Researcher: A histidine sits where a loop gives way to a helix at this site on an HTH cro/C1-type domain-containing protein from Pseudomonadota. The binder is a nanobody.

The target sequence is: MNAPTDVQIINDADGKPAFVVIPYAQYLAQKIEPDLIPHEVVSRIVDGATPIRAWREHLNLTQDEVAKRMGITQPAFAQQETVSKPRKATREKIAAAFGITANQLEL

The starting nanobody is: QLQLVESGGGLVQAGGSLRLSCTASGSIDLAGWFRQGPGKEREFVAVIRFSDDKKNYVDSVKGRFTISRDNAKNTLYLQMNSLKSEDTAVYYCAALREVGFGYARYWGKGTRVTVSS

Computed backbone of the complex, before any changes:
Amino acid sequence: MNAPTDVQIINDADGKPAFVVIPYAQYLAQKIEPDLIPHEVVSRIVDGATPIRAWREHLNLTQDEVAKRMGITQPAFAQQETVSKPRKATREKIAAAFGITANQLEL
Amino acid sequence: QLQLVESGGGLVQAGGSLRLSCTASGSIDLAGWFRQGPGKEREFVAVIRFSDDKKNYVDSVKGRFTISRDNAKNTLYLQMNSLKSEDTAVYYCAALREVGFGYARYWGKGTRVTVSS
């Protein structure tokens, strides 16, 4: 069996996406897979970005915004963003600042 | 659920080579190798995107390790050359498979590599 059928997008009157239709089996599979990683994040990581940078850019956050959420300076966050495998405690703090789980940063 | 089975680990002298394999029970979109040394957290080693063969490596293994794949066999490889004692670890295969609007990550059980000095 091949991959699930592509999703259908239903646009609003202005031509902007409003709803998505997915096969029920795909919906169920998505519900049992916590900690999904967005396509854009995976693509950036394959291109060489650190997981932290890939997620920050995906979320459209600046380094300064993330640093403020974490209560640290922007240069301190910028340094942490260069680390490909941050320590568990740092990974947990950054994940909280992003609104994601720490598992989603372990790439 | 995707199952991943690693093989090819073992004991090797420093300077030696090993080739790890990881066979998946189904199709893969992105896969890679991670390793966990004694008393350390698991770390990224190498990744390959199956659609276009794009690869990336952690700096400490560049020029020594080569990741590759065989789509027909759903198999991922890691050729490890010029092995050092610091490469001693349990090596885990990991794969991403598209689910809904993102990727789910699956892990193998690992294969042990021991590099003796």

How do they fit together?

Modeller: The structures are computed, so every effect on binding is a prediction, not a measurement. Numbering runs sequentially along each chain, without an antibody scheme. That histidine is the target's His39, and the binder's Glu98 and Tyr103 lie against it. Farther along its helix, target Val42 meets binder Leu96, and target Val46 meets binder Leu30. At the target's C-terminus, Glu106 forms a salt bridge with binder Arg42, while Leu107 rests against binder Phe34.

Researcher: What does R105G do to the nanobody?

Modeller: It is predicted to be deleterious. The binder's Arg105 hydrogen-bonds to the backbone of target Asn103 and Glu106 and leans on the latter. With glycine, the complex has no reliable modelled arrangement, so I can only infer that losing the side chain leaves this region unsupported. The starting design stays.

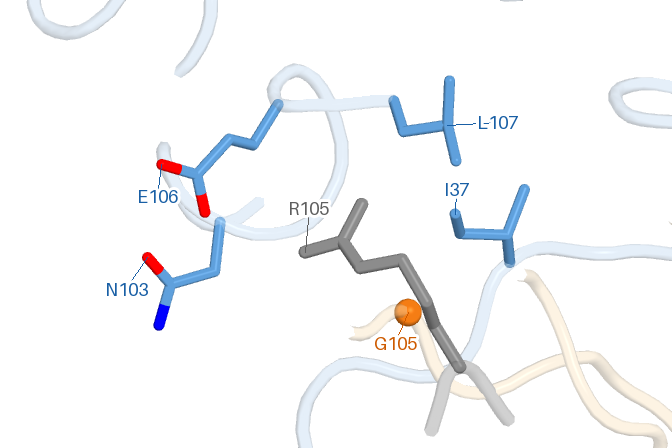
R105G, with the old side chain in gray, the new residue in orange, and target Ile37, Asn103, Glu106 and Leu107 in blue. Here and below, any dashes link polar atoms that lie close in one sampled model; the text goes by what most predictions agree on, which may be fewer bonds.

Researcher: And R105L, at the same position?

Modeller: That is predicted to be beneficial, and the mutant becomes the best design so far. Leu105 trades arginine's hydrogen bonds for nonpolar contact with target Ile37 and Leu107, which suggests this spot suits a hydrophobic side chain. Other contacts shift too: binder Asn56 gains a hydrogen bond to the backbone of target Val46, binder Trp107 gains one to target Glu106, and binder Glu41 leaves target Lys88.

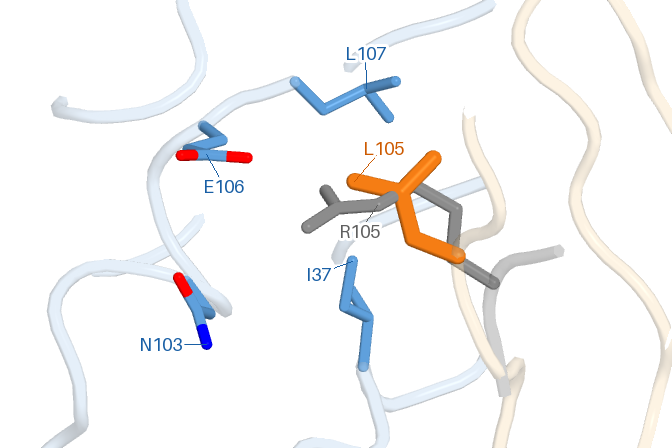
R105L beside target Ile37, Asn103, Glu106 and Leu107.

Researcher: With Leu105 carried forward, how does G100Y fare?

Modeller: The prediction is deleterious. The binder's Gly100 only grazes target Gln26 and His39, whereas tyrosine reaches Val7, Ile22 and Gln30. However, binder Phe101 already uses that surface and now loses target Gln26, while binder Val99 loses target Ala29. The added ring may compete with its neighbours for room.

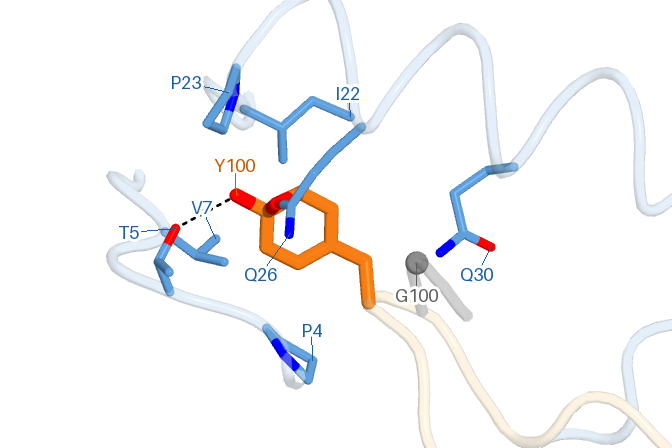
G100Y with target residues including Val7, Ile22, Gln26 and Gln30.

Researcher: What about F101G?

Modeller: It is expected to be deleterious. The binder's Phe101 covers target Val7, Ile22, Gln26 and Gln30, and its backbone hydrogen-bonds to His39. Glycine retains only a faint touch on that histidine. Losing the surface buried by the ring is the likely cost, perhaps along with a floppier loop.

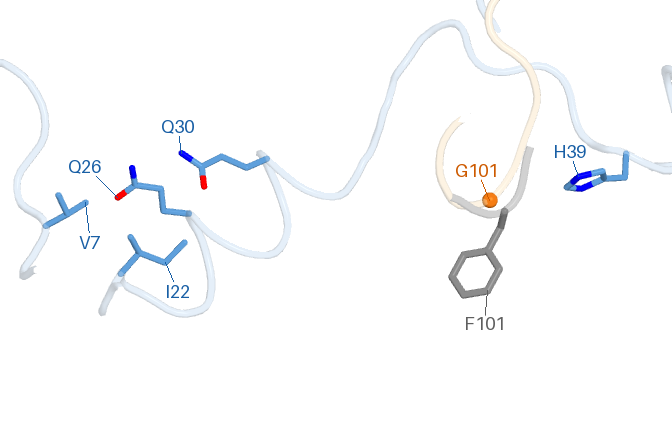
F101G near target Val7, Ile22, Gln26, Gln30 and His39.

Researcher: How does V99W compare?

Modeller: This mutant is predicted to be deleterious. The binder's Val99 touches target Ala29, Glu33 and Leu36, but the much larger tryptophan keeps only Leu36. The hydrogen bond from binder Tyr106 to target Glu33 also disappears. A broad, rigid ring seems to fit poorly here and offers that acidic residue nothing in return.

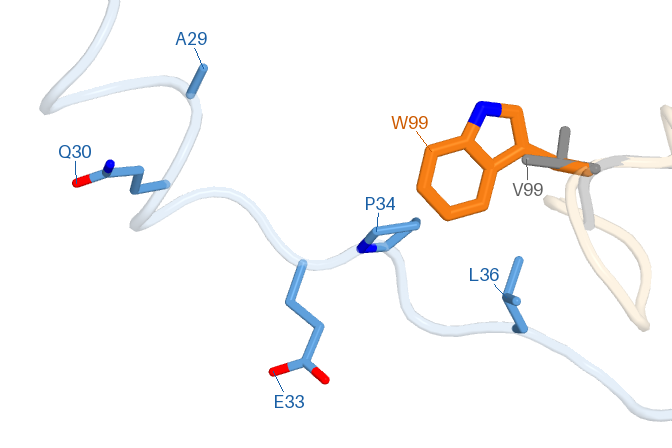
V99W alongside target Ala29, Gln30, Glu33, Pro34 and Leu36.

Researcher: What happens with L105F?

Modeller: A strongly deleterious effect is predicted. The binder's Leu105 fits against target Ile37 and Leu107, while the phenylalanine mutant cannot be placed on the target with confidence. Being hydrophobic is evidently not enough, and the flat, bulkier ring may exceed the available space.

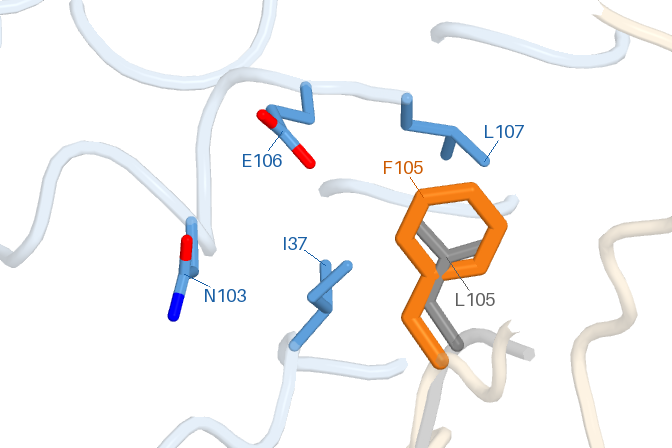
L105F with target Ile37, Asn103, Glu106 and Leu107.

Researcher: And the neighbouring substitution, Y106N?

Modeller: It comes out as deleterious in the predictions. The binder's Tyr106 hydrogen-bonds to target Glu33, whereas asparagine makes no lasting contact with the target. Its amide can form hydrogen bonds, but is probably too short to span this gap. Binder Asn56 also loses its bond to the backbone of target Val46.

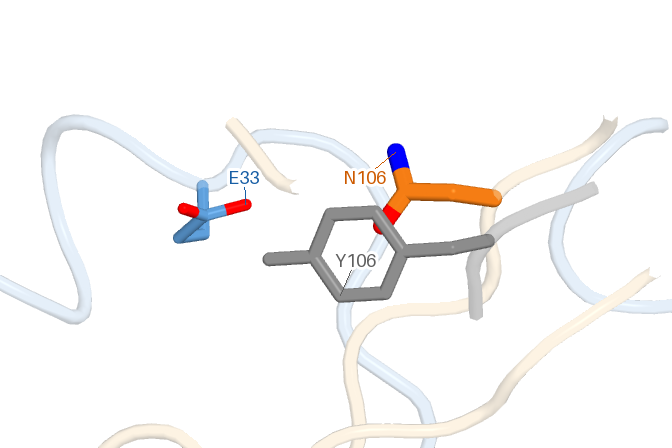
Y106N and target Glu33.

Researcher: What is the effect of Y103N?

Modeller: It is predicted to be strongly deleterious. The binder's Tyr103 makes a backbone-to-backbone hydrogen bond with target Ile37 and lays its ring against His39 and Val42. Asparagine yields no trustworthy complex. Since it has the same backbone groups, I infer that side-chain packing helps hold the pairing in place, and that a small polar group cannot provide it.

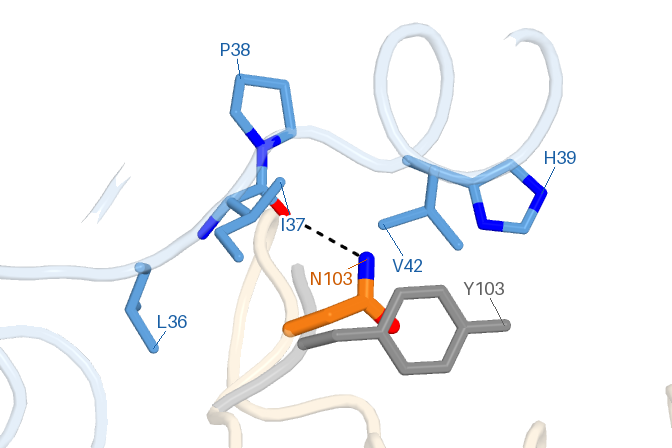
Y103N near target Leu36, Ile37, Pro38, His39 and Val42.

Researcher: How about G102Q?

Modeller: That too is computed to be strongly deleterious. The binder's Gly102 skims the target from Leu36 through His39, and with glutamine no dependable binding geometry emerges. A residue with little contact can still matter: glycine may let the chains approach closely, or permit a backbone bend that other residues resist.

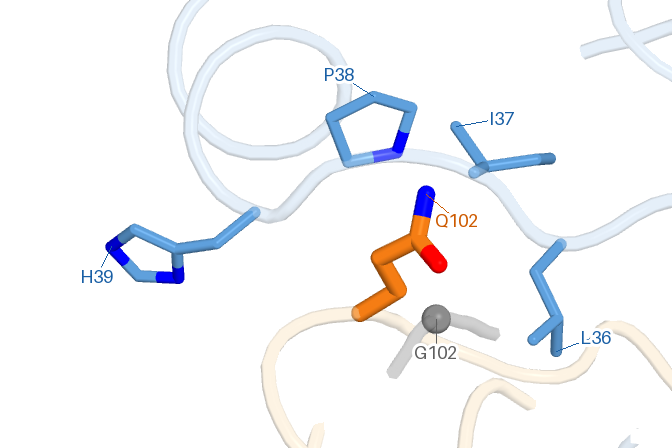
G102Q along target Leu36, Ile37, Pro38 and His39.

Researcher: Where does V99R land?

Modeller: It is predicted to be strongly beneficial, and joins Leu105 in the best design so far. Where valine simply touches target Ala29, Glu33 and Leu36, Arg99 forms a salt bridge with Glu33 and still lies against Leu36. A long, flexible stem with a positive tip plausibly suits these adjacent nonpolar and acidic residues. Binder Tyr106 gives up its hydrogen bond to Glu33, while binder Phe101 picks up target Ala25 and Ala29.

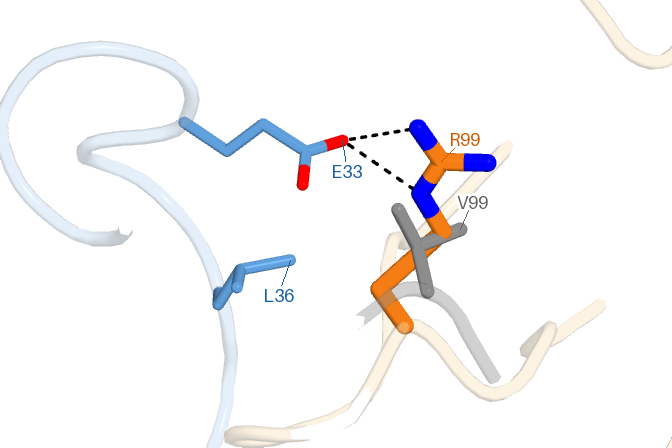
V99R with target Glu33 and Leu36, the old binder superimposed on the new pose.

Researcher: On that background, what does L96D do?

Modeller: The modelled effect is strongly deleterious. The binder's Leu96 rests on target Val42, and the aspartate mutant has no convincing placement. The probable reason is that a carboxylate must shed water to sit against this nonpolar helix face, with no charged partner to compensate.

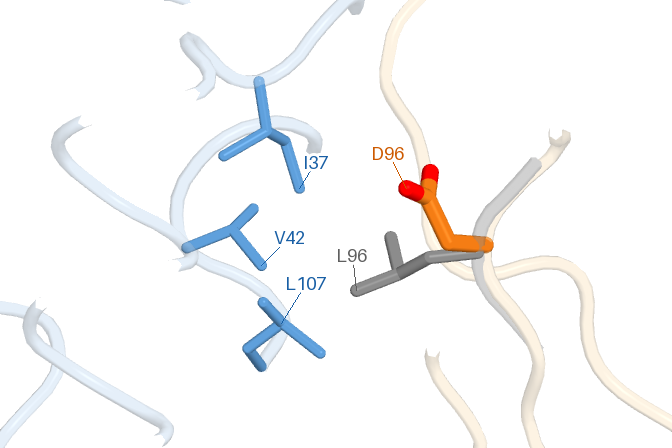
L96D near target Ile37, Val42 and Leu107, the mutant superimposed on the earlier design's pose.

Researcher: And Y103F?

Modeller: It is predicted to be neutral, so tyrosine stays. The binder's Phe103 preserves the backbone bond to target Ile37 and the contacts with His39 and Val42, although binder Glu43 moves off target Lys85. The tyrosine hydroxyl appears to contribute little.

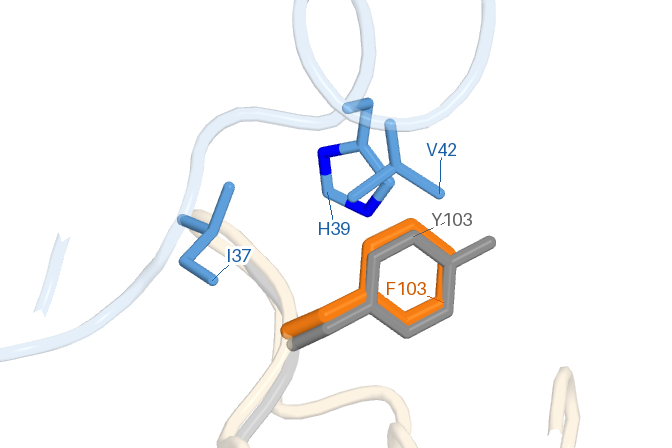
Y103F beside target Ile37, His39 and Val42.

Researcher: What comes of L105V?

Modeller: Neutral is the prediction again, and leucine is retained. Valine keeps target Ile37 but no longer reaches target Leu107, which binder Leu96 now contacts. That may help offset the losses, which include the hydrogen bond from binder Trp107 to target Glu106. Either branched aliphatic residue seems acceptable.

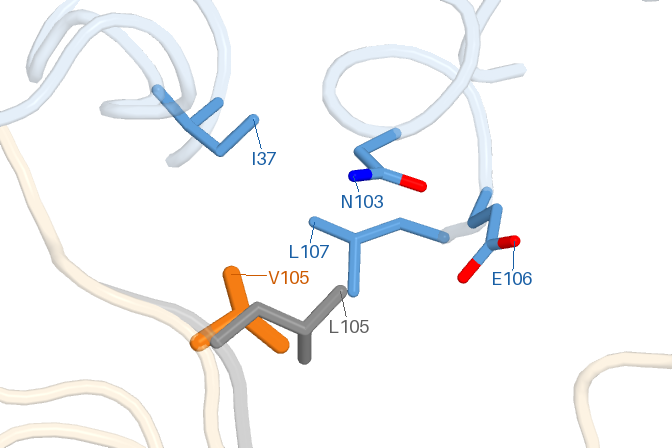
L105V among target Ile37, Asn103, Glu106 and Leu107.

Researcher: How does E98Q turn out?

Modeller: It is predicted to be strongly deleterious. The binder's Glu98 both touches and hydrogen-bonds to target His39. Glutamine keeps the touch but loses the bond, and binder Arg99 slips off target Leu36. Because glutamate and glutamine are nearly the same size, the result points to the charged carboxylate as the better acceptor for this histidine.

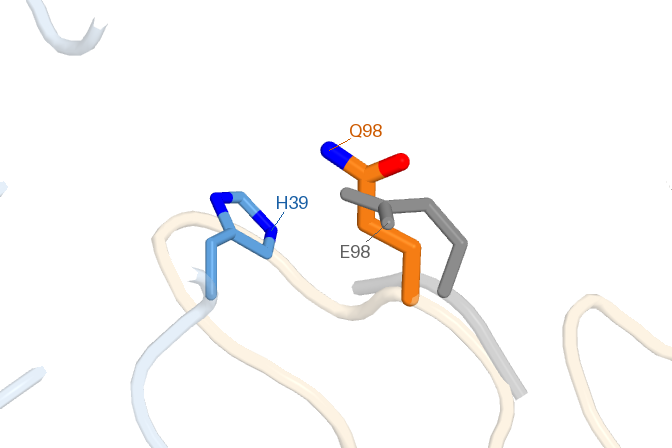
E98Q facing target His39.

Researcher: What does F101R give?

Modeller: A strongly deleterious result is expected. In the best design so far, binder Phe101 lies across Ala25, Gln26 and Ala29 on a target helix. Arginine holds only Gln26. The alanines offer a small nonpolar platform that probably suits a phenyl ring much better than a charged, flexible chain.

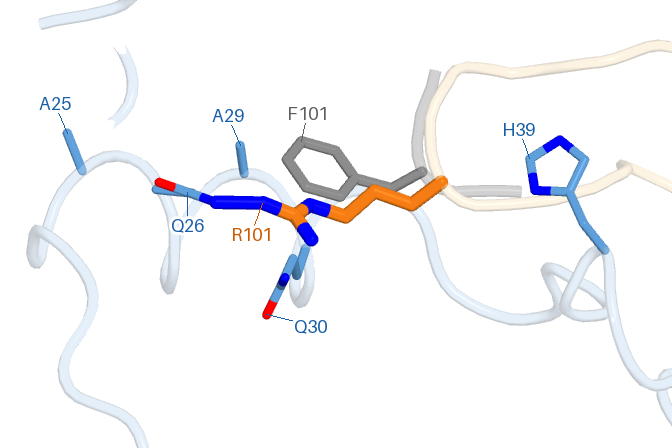
F101R with target Ala25, Gln26, Ala29, Gln30 and His39.

Researcher: And L30V?

Modeller: This substitution is predicted to be beneficial and is carried forward. The binder's Leu30 touches target Val42 and Val46, while valine touches only Val42, and binder Val47 now meets Val46. Binder Lys54 loses a salt bridge to target Asp47, and binder Lys40 comes near the similarly charged target Lys85. Those changes look unfavorable, so the contacts do not readily explain the gain.

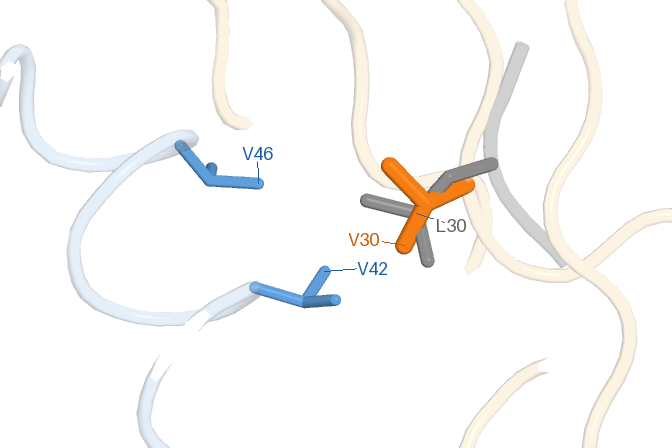
L30V next to target Val42 and Val46.

Researcher: With Val30 in place, what about Y103M?

Modeller: Its computed effect is neutral, and tyrosine remains. Methionine reproduces the backbone bond to target Ile37 and the packing against His39 and Val42, while binder Val30 gains contact with target Val46. Taken with phenylalanine and asparagine, this suggests the position needs a sizeable, largely nonpolar side chain, which need not be aromatic.

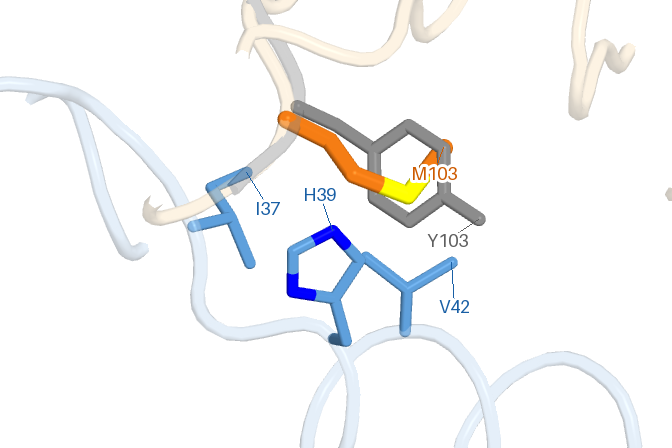
Y103M alongside target Ile37, His39 and Val42.

Researcher: How does G102I fare?

Modeller: It is predicted to be strongly deleterious. Glycine's light brush along target Leu36 to His39 becomes isoleucine contact with Leu36 alone. Binder Ala104 and Leu105 gain contacts with target Pro34 and Asp35, respectively, but binder Arg99 loses target Leu36 and binder Phe101 loses target Ala25. The added bulk seems to displace the loop, consistent with glutamine also being poorly tolerated.

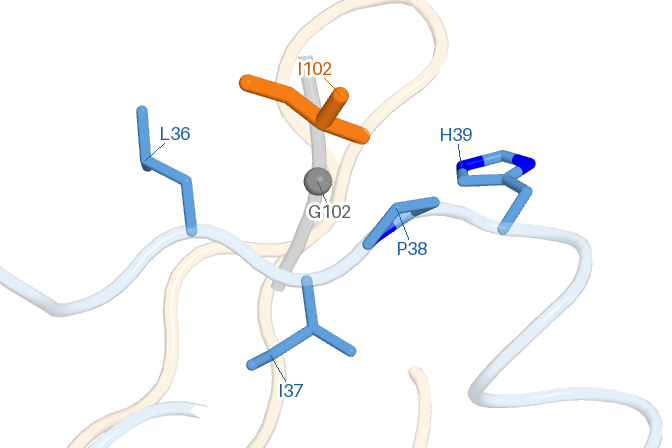
G102I near target Leu36, Ile37, Pro38 and His39.

Researcher: Which design is best overall?

Modeller: It is L30V+V99R+R105L. Together these substitutions are predicted to be strongly beneficial relative to the start, and the interface is modelled with confidence.

Its sequence is: QLQLVESGGGLVQAGGSLRLSCTASGSIDVAGWFRQGPGKEREFVAVIRFSDDKKNYVDSVKGRFTISRDNAKNTLYLQMNSLKSEDTAVYYCAALRERGFGYALYWGKGTRVTVSS

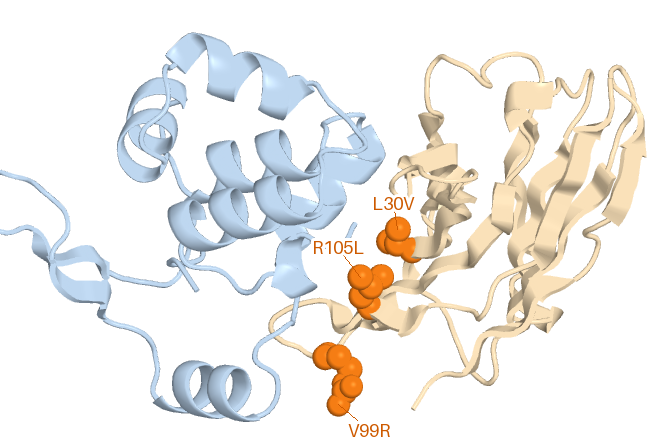
The whole final complex, with the target pale blue, the binder pale orange, and side chains that differ from the start as orange spheres.

Researcher: So what does this target want from a binder?

Modeller: The predictions favor an interface carried largely by binder positions 96 to 105. They call for glutamate at 98 to hydrogen-bond with target His39, and arginine at 99 to pair with target Glu33. Around these they favor nonpolar packing: Phe101 on the target's Ala25 and Ala29, Leu96 and the compact Val30 on target Val42, and leucine or valine at 105 against target Ile37. Binder position 103 accepts tyrosine, phenylalanine or methionine, covering target His39 and Val42 while its backbone pairs with Ile37.

They also favor keeping the binder's glycines at 100 and especially 102. Tyrosine outranks asparagine at binder position 106, though that comparison precedes Arg99. The things to avoid in the binder are charge at 96 or 101, removing the side chain at 101 or 105, large rings at 99, 100 or 105, a small polar residue at 103, and a neutral amide in place of Glu98.